The target is a DUF1059 domain-containing protein from a Xanthomonadales bacterium, possibly a single domain of it. Its binding site is a helical surface where methionines and aromatic rings lie among charged side chains.

Target sequence: MKSMTCRDLGGACDLAFTGERFEEIEAQSKAHGMDMFRAQDPAHLQAMSAMRKLMENPEQMAEWYEGKRREFEAL

Starting design, a 76-residue minibinder: GEESEEERRRRLREYEGLVRFVFDWGLDLYKLLPGLSKEEAARIVLRILDKWEERAKSEEEREIVRRFKRKAERIQ

The predicted pose of the binder on its target:
Amino acid sequence: MKSMTCRDLGGACDLAFTGERFEEIEAQSKAHGMDMFRAQDPAHLQAMSAMRKLMENPEQMAEWYEGKRREFEAL
Amino acid sequence: GEESEEERRRRLREYEGLVRFVFDWGLDLYKLLPGLSKEEAARIVLRILDKWEERAKSEEEREIVRRFKRKAERIQ
């Protein structure tokens, strides 16, 4: 089992996600983000806004995503 | 050349995972914004994927993006 935090993945807190595959950690991070959106947590809303902007820039998004995948694989 | 067939297959699988991440996250993030319908979120995702298609570095990568664009178009 490998572990990454919300902040490790561009979020705003230290909640830990665990999994054997990066996709499992992605799913936990997304579910947490949805919970924070429903709670209207300002810091997580800012992080989600940054992610939306990142997705509009393919090179930056690819660099970010592949960097996180590599971090996961090295754990 | 410089890239083996195995390396090419892995690169394309990883690229598809990235485009799928953008597609899925884009729909979910925009669907949570007040006042946006599912159809409007899909239209925003399409505009993002247009940029990805334009910036793709190979025809195989462009075809991957086009597949996700067609999925977003079906939501409309």
């Amino acid at each position: 089992m490998k572990s990454m935090t919300c902040r490790d993945l561009g979020g705003a807190c230290d909640l830990a996600f665990t999994g054997e595959r990066f996709e499992e950690i992605e799913a936990q991070s997304k579910a947490h983000g949805m919970d924070m959106f429903r709670a209207q947590d300002p810091a997580h809303l800012q992080a989600m806004s940054a992610m939306r902007k990142l997705m509009e820039n393919p090179e930056q998004m690819a660099e970010w995503y592949e960097g996180k995948r590599r971090e996961f694989e090295a754990l | 050349g410089e890239e083996s067939e195995e390396e090419r297959r892995r690169r394309l699988r990883e690229y598809e995972g990235l485009v799928r991440f953008v597609f899925d996250w884009g729909l979910d993030l925009y669907k949570l914004l007040p006042g946006l319908s599912k159809e409007e979120a899909a239209r925003i995702v399409l505009r993002i994927l247009d940029k990805w298609e334009e910036r793709a570095k190979s025809e195989e990568e462009r075809e991957i993006v086009r597949r996700f664009k067609r999925k977003a178009e079906r939501i409309q």

The binder's first helix lays L18, F21 and V22 against a patch formed by target M55, M61, A62, W64 and Y65, while its L29 and L32 reach target M34, F37 and M48. Its second helix covers target P58.

All structures and binding outcomes here are computed predictions, not measurements. Each step modifies the best design so far, and its replacements, always in the binder, are kept only if predicted binding improves.

## Step 1: positions 14, 51, 55

The combination E14→P, K51→E and R55→H reduces predicted affinity. The variant has no reliable modelled pose, so its contacts are unknown. Plausibly, proline strains the first helix, while the other replacements remove positive charge near the target's acidic E56 and E59.

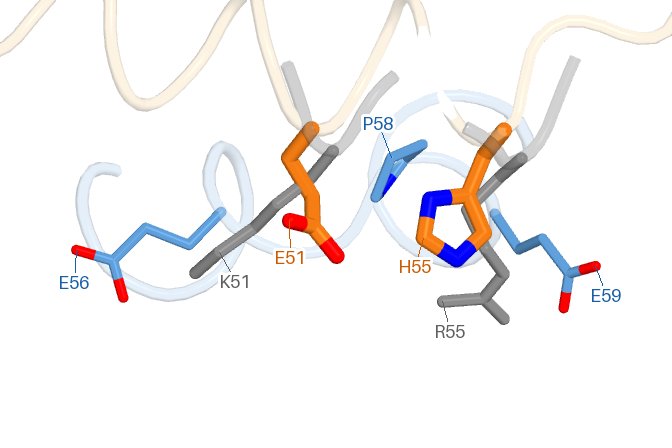
R55→H and K51→E near target E56, P58 and E59, with old side chains gray, new ones orange and target residues blue. Here and below, any dashes link polar atoms that lie close in one sampled model; the text follows the consensus of the predictions, so the two can differ.

## Step 2: positions 14, 21, 51

The outcome of E14→G, F21→L and K51→R is a predicted loss of binding. Binder F21 spans target E26, M61, W64 and Y65, but leucine reaches only M61 and Y65. R51's firmer contact with target P58 apparently cannot offset the smaller side chain or a helix-loosening glycine.

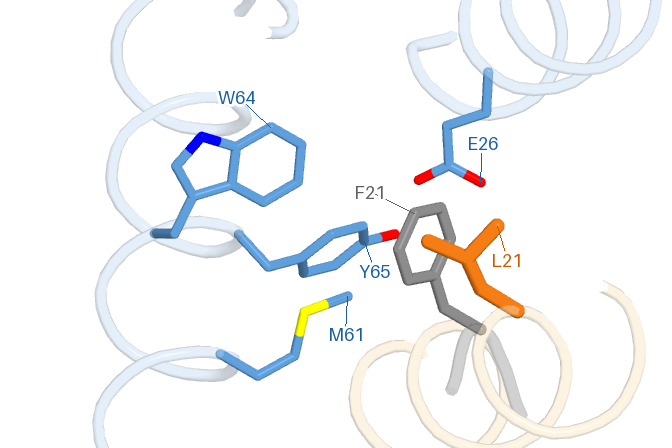
F21→L with target E26, M61, W64 and Y65.

## Step 3: positions 17, 30, 51

Against the best design so far, the G17→A, Y30→F, K51→R variant ranks about equally for predicted binding. These conservative replacements alter little: A17 only brushes the target, F30 still rests on target R52, and R51 remains peripheral. None is kept.

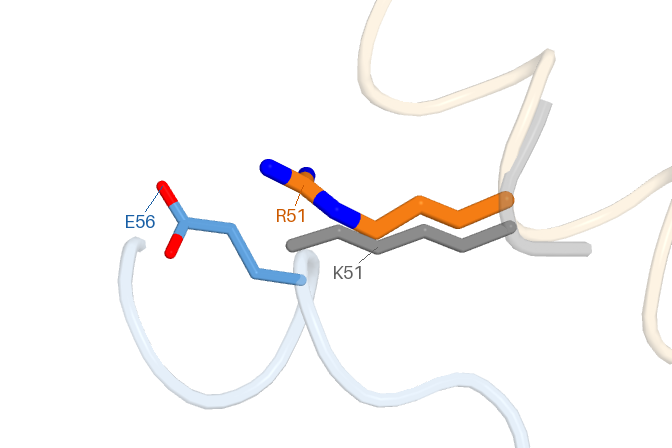
K51→R beside target E56.

## Step 4: positions 14, 18, 28

Should E14→R, L18→P and D28→G be adopted, the target is expected to be held about as tightly. R14 gains a salt bridge to target E73, though it sits near the like-charged R69 and R70. P18 still meets target A62 and Y65, while G28 gives up the bridge to target K30. Gains and losses may cancel, and the starting design stays.

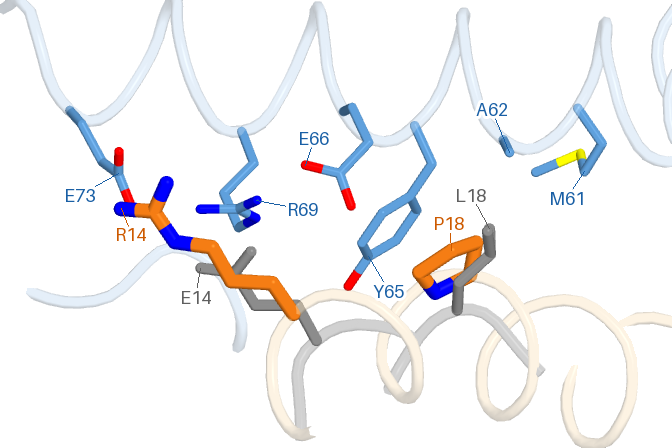
L18→P and E14→R with target A62, Y65, R69 and E73.

## Step 5: positions 14, 52, 55

With E14→K, W52→H and R55→K in place, the binder far outperforms the best design so far in predicted binding. K14 lies along target R69, which glutamate did not steadily reach. H52 still covers target P58 and M61, and K55 touches P58, although a hydrogen bond to target M55 and the salt bridge to E59 disappear.

Elsewhere, binder G17 gains a backbone hydrogen bond to target Y65, and binder R20 pairs with target E23. The first helix may be better seated, but no single replacement can take the credit. All three are carried forward.

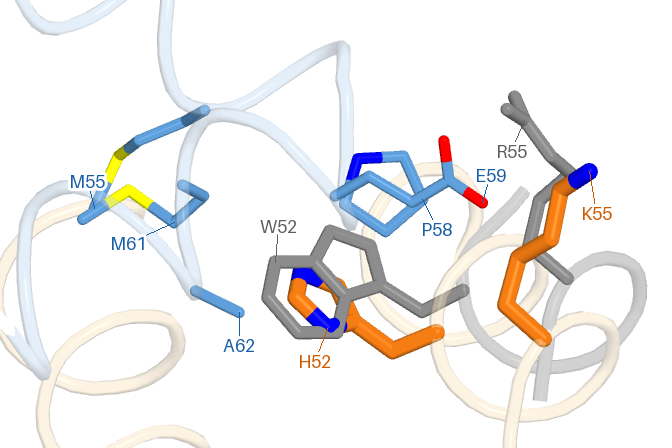
W52→H and R55→K with target M55, P58, E59 and M61.

## Step 6: positions 18, 24, 29

The set L18→Q, D24→E and L29→E lowers predicted affinity. E24 and E29 form salt bridges with target K30 and R52, but E24 approaches the like-charged target E26, and position 29 loses target M51. Q18 keeps leucine's neighbours. Placing polar groups against methionines probably costs more than the bridges return.

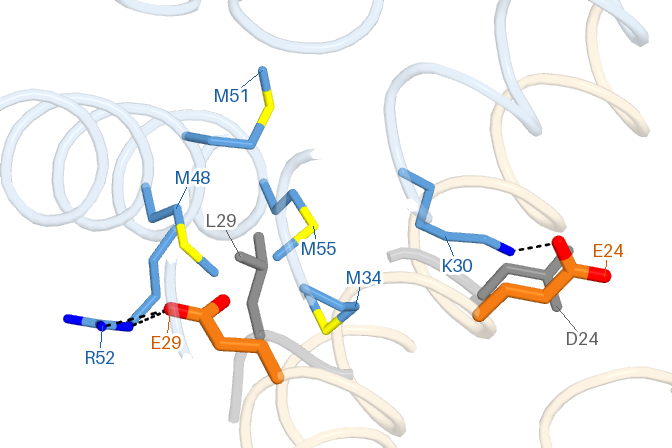
L29→E and D24→E with target K30, M48, M51 and R52.

## Step 7: positions 20, 30, 51

R20→Q, Y30→F and K51→F result in weaker modelled binding. Q20 abandons the salt bridges to target E23 and E26. Y30 and K51 both hydrogen-bond to target E56 in the best design so far, which phenylalanine side chains cannot do. Losing these polar links together may explain the decline.

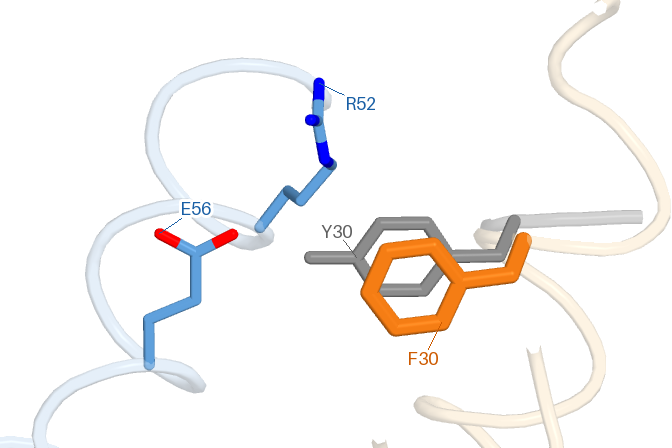
Y30→F beside target R52 and E56.

## Step 8: positions 28, 32, 48

The D28→S, L32→F, I48→F variant ranks far lower for predicted binding. S28 loses the bridge to target K30, F32 occupies leucine's place against target M34 and F37, and F48 meets target M55 and E56. The pose shifts, suggesting that the added rings are hard to accommodate.

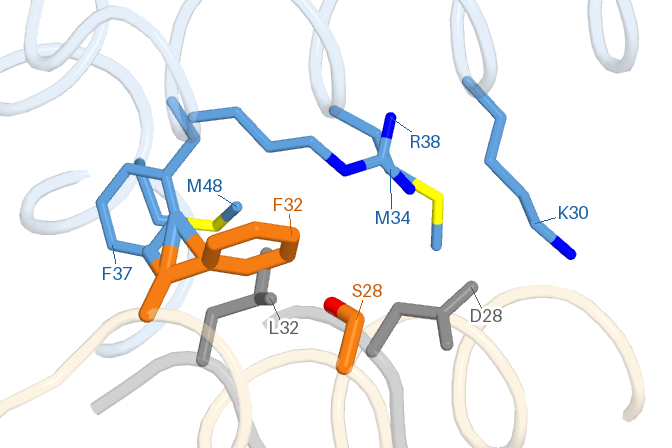
L32→F and D28→S with target K30, M34, F37 and M48.

## Step 9: positions 21, 26, 32

Adopting F21→R, G26→M and L32→D is expected to weaken the hold on the target greatly. No trustworthy pose emerges. Binder F21 and L32 both sit against methionines and aromatic rings, where burying a charge is likely to be costly.

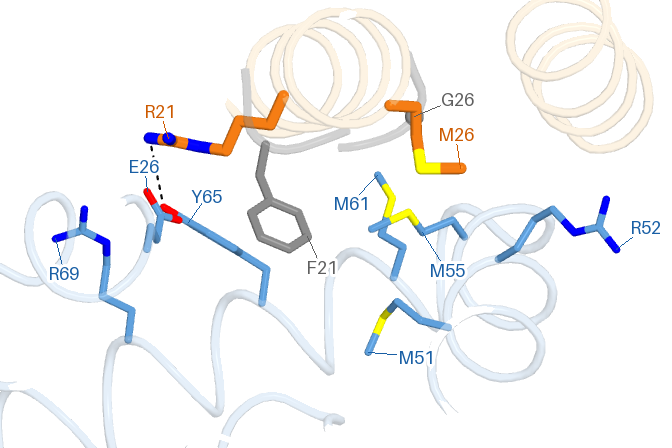
F21→R and G26→M near target M51, M55, M61 and Y65.

## Step 10: positions 17, 21, 32

With G17→L, F21→L and L32→V, the binder is predicted to underperform the best design so far. L17 touches target E23, but the backbone hydrogen bond to Y65 is gone. V32 trades target M34 for M48. L21 misses target M55 and W64, again suggesting that leucine underfills this patch.

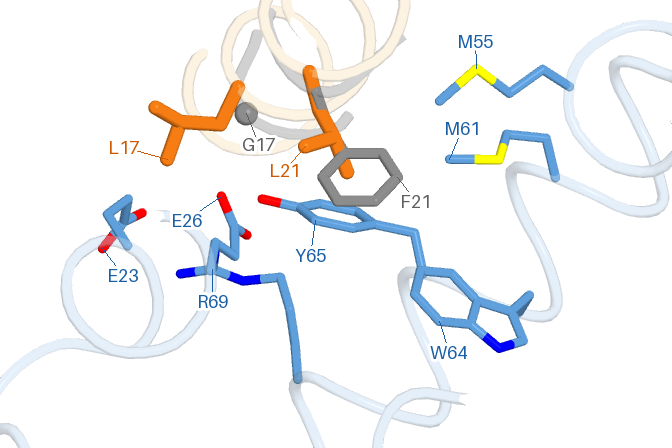
F21→L and G17→L with target E23, M55, M61, W64 and Y65.

## Step 11: positions 25, 32, 50

The combination W25→T, L32→M and D50→N enhances predicted affinity. Position 25 exchanges target K30 for M55. M32 keeps target M34 and F37 and adds M48, perhaps because its flexible chain follows the surface well. N50, like the aspartate before it, makes no lasting contact. The gain comes despite binder R20 losing its bridge to target E23, and all three replacements are kept.

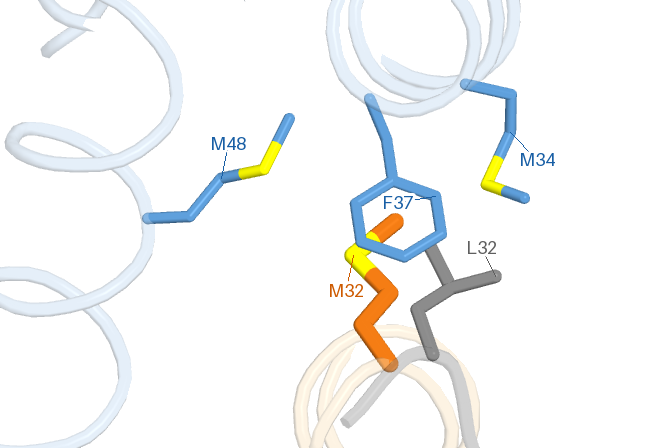
L32→M with target M34, F37 and M48.

## Step 12: positions 30, 32, 52

The outcome of Y30→D, M32→F and H52→R is a large predicted loss of binding. The model cannot place this variant with confidence. Possible causes include removing the ring that lies on target R52, stiffening position 32 and putting a charge against target P58.

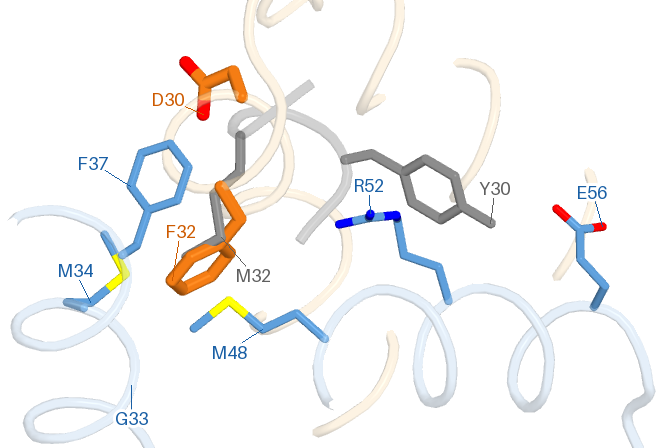
M32→F and Y30→D, laid onto the earlier design's pose, near target M34, F37, M48, R52 and E56.

## Step 13: positions 18, 48, 52

Beside the best design so far, the L18→Q, I48→M, H52→I variant ranks far lower for predicted binding. M48 and I52 both touch target P58. Q18 hydrogen-bonds to target E66 but leaves M61, A62 and Y65, and binder G17 loses its bond to Y65. An exposed hydrogen bond seems a poor trade for this nonpolar contact.

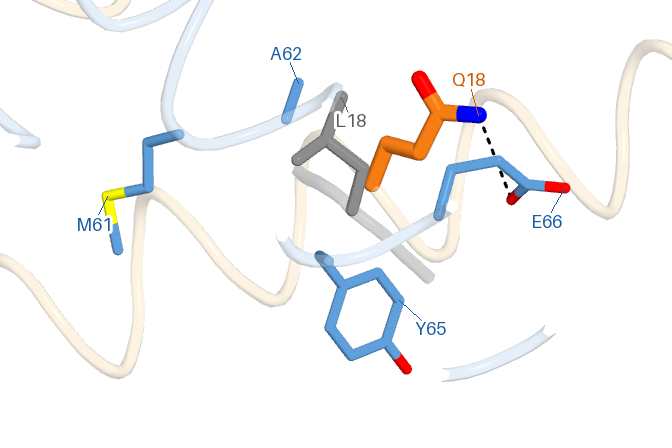
L18→Q with target M61, A62, Y65 and E66.

## Step 14: positions 32, 33, 55

Should M32→W, L33→F and K55→P be adopted, the predicted grip on the target is far weaker. W32 adds target G33 and F33 adds target F37, so more contact need not mean better binding. P55 forfeits the salt bridge that K55 now makes with target E59, and may distort the second helix.

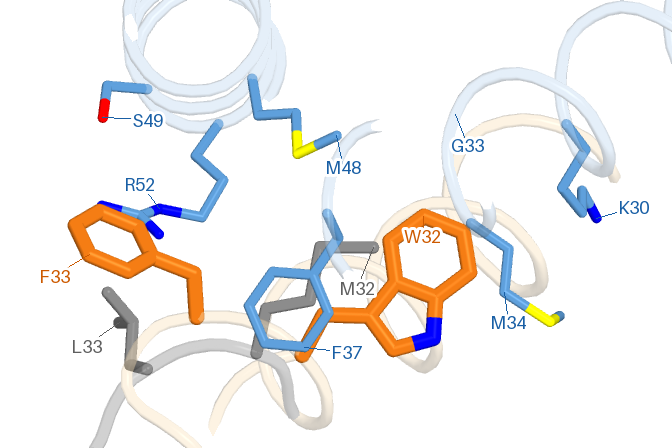
M32→W and L33→F with target G33, M34, F37, M48 and R52.

## Step 15: positions 26, 28, 55

Carrying G26→M, D28→W and K55→L, the binder falls far short of the best design so far in predicted binding. Each adds nonpolar contact: M26 with target M55, W28 with target G33, M34 and M48, and L55 with target P58. However, the bridges to target K30 and E59 vanish, as do hydrogen bonds to the backbone of target R52 and E56. The extra bulk may pry the helices off the surface.

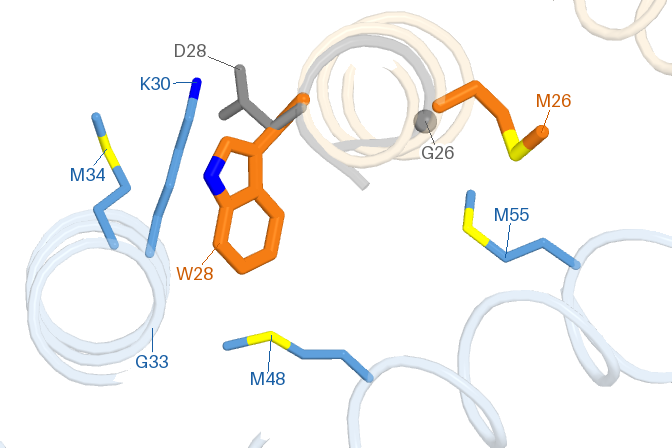
D28→W and G26→M with target K30, M34, M48 and M55.

## Step 16: positions 21, 33, 48

The set F21→H, L33→F and I48→V sharply reduces predicted affinity. The binder takes a different pose, with H21 at target L45 and S49, F33 at target K30 and M34, and V48 at target F37 and Q40. Histidine may be too polar to hold phenylalanine's place.

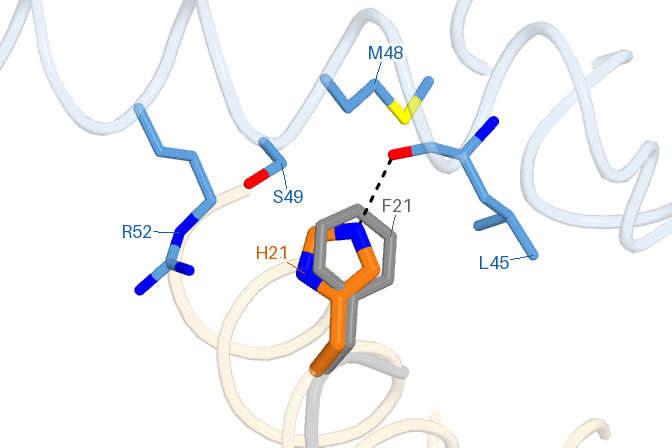
F21→H near target L45, M48, S49 and R52, with the old binder laid onto the new pose.

## Step 17: positions 14, 24, 30

K14→N, D24→S and Y30→F yield a predicted gain in binding. S24 hydrogen-bonds to target K30, which aspartate only grazed. N14 stays on target R69 without a like charge, though the bridge to E73 is lost. F30 still rests on target R52 but drops tyrosine's hydrogen bonds. The contacts do not fully explain the gain, and Y30→F also appeared in neutral and weaker variants. All three are carried forward.

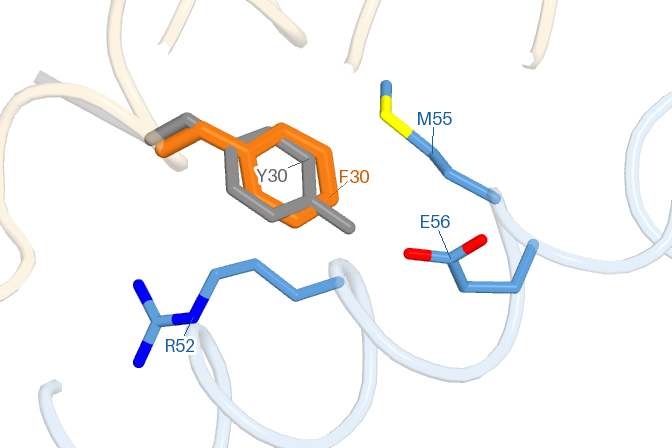
Y30→F with target R52, M55 and E56.

## Step 18: positions 21, 30, 33

The F21→D, F30→M, L33→M variant ranks far lower for modelled binding. It finds no dependable pose. The likeliest cause is a small, charged aspartate replacing the ring that spans target M51, M55, M61, W64 and Y65.

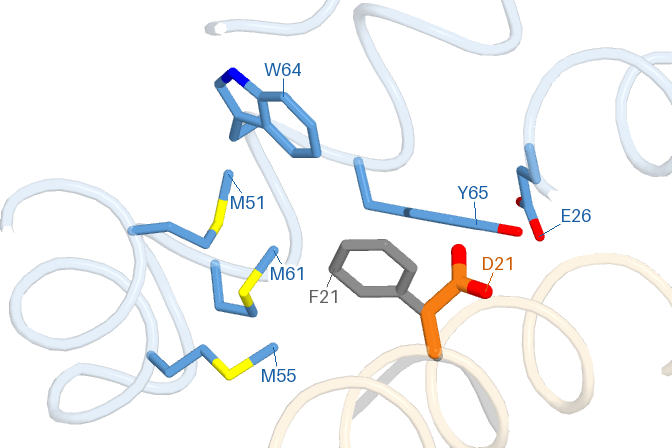
F21→D, laid onto the earlier design's pose, near target M51, M55, M61, W64 and Y65.

## Step 19: positions 14, 18, 52

If N14→Y, L18→F and H52→W are adopted, the target is expected to be held far more weakly. Y14 adds a hydrogen bond to target E73, F18 keeps leucine's partners, and W52 adds target A62. Binder F21 loses target M51, hinting at crowding, but the contacts hardly account for so large a drop.

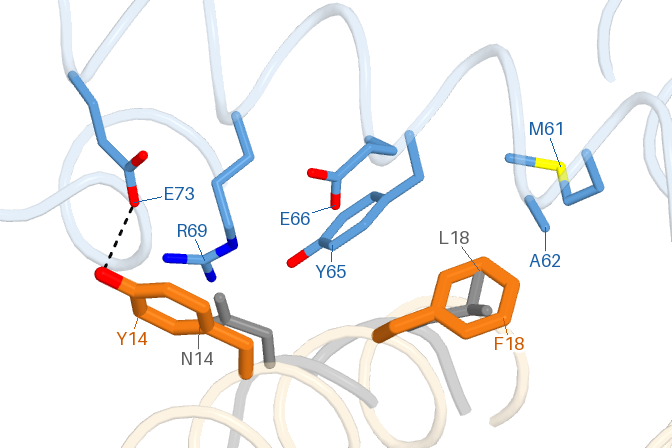
L18→F and N14→Y with target M61, A62, Y65, R69 and E73.

The best design overall comes from step 17 and is predicted to bind far better than the start, with a confidently modelled interface. It carries E14→N, D24→S, W25→T, Y30→F, L32→M, D50→N, W52→H and R55→K.

Final design: GEESEEERRRRLRNYEGLVRFVFSTGLDLFKMLPGLSKEEAARIVLRILNKHEEKAKSEEEREIVRRFKRKAERIQ

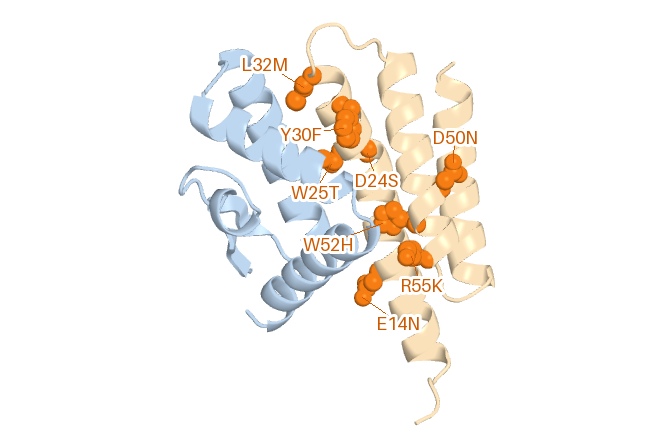
The whole final complex, with the target pale blue, the binder pale orange and side chains that differ from the start as orange spheres.

Since replacements always came in groups, lessons about single positions are inferences. The predictions favor phenylalanine at binder position 21, covering target M51, M55, M61, W64 and Y65, since every variant lacking it fared worse. Around it they favor medium-sized nonpolar side chains: L18 against target M61, A62 and Y65, L29 against M48, M51, R52 and M55, I48 against M55, and a flexible M32 against M34, F37 and M48.

At the rim, they favor a ring at binder position 30 on target R52, histidine at 52 on target P58, and glycine at 17 beside target Y65. Polar partners complete the fit: binder N14 by target R69, S24 and D28 by target K30, and R47, K51 and K55 by target E56 and E59. The predictions disfavor charged or polar side chains at binder positions 21, 29 and 32, glutamine at 18, and added bulk at 26, 28 and 33. They also disfavor aromatic rings at 32, even when those rings touch more of the target.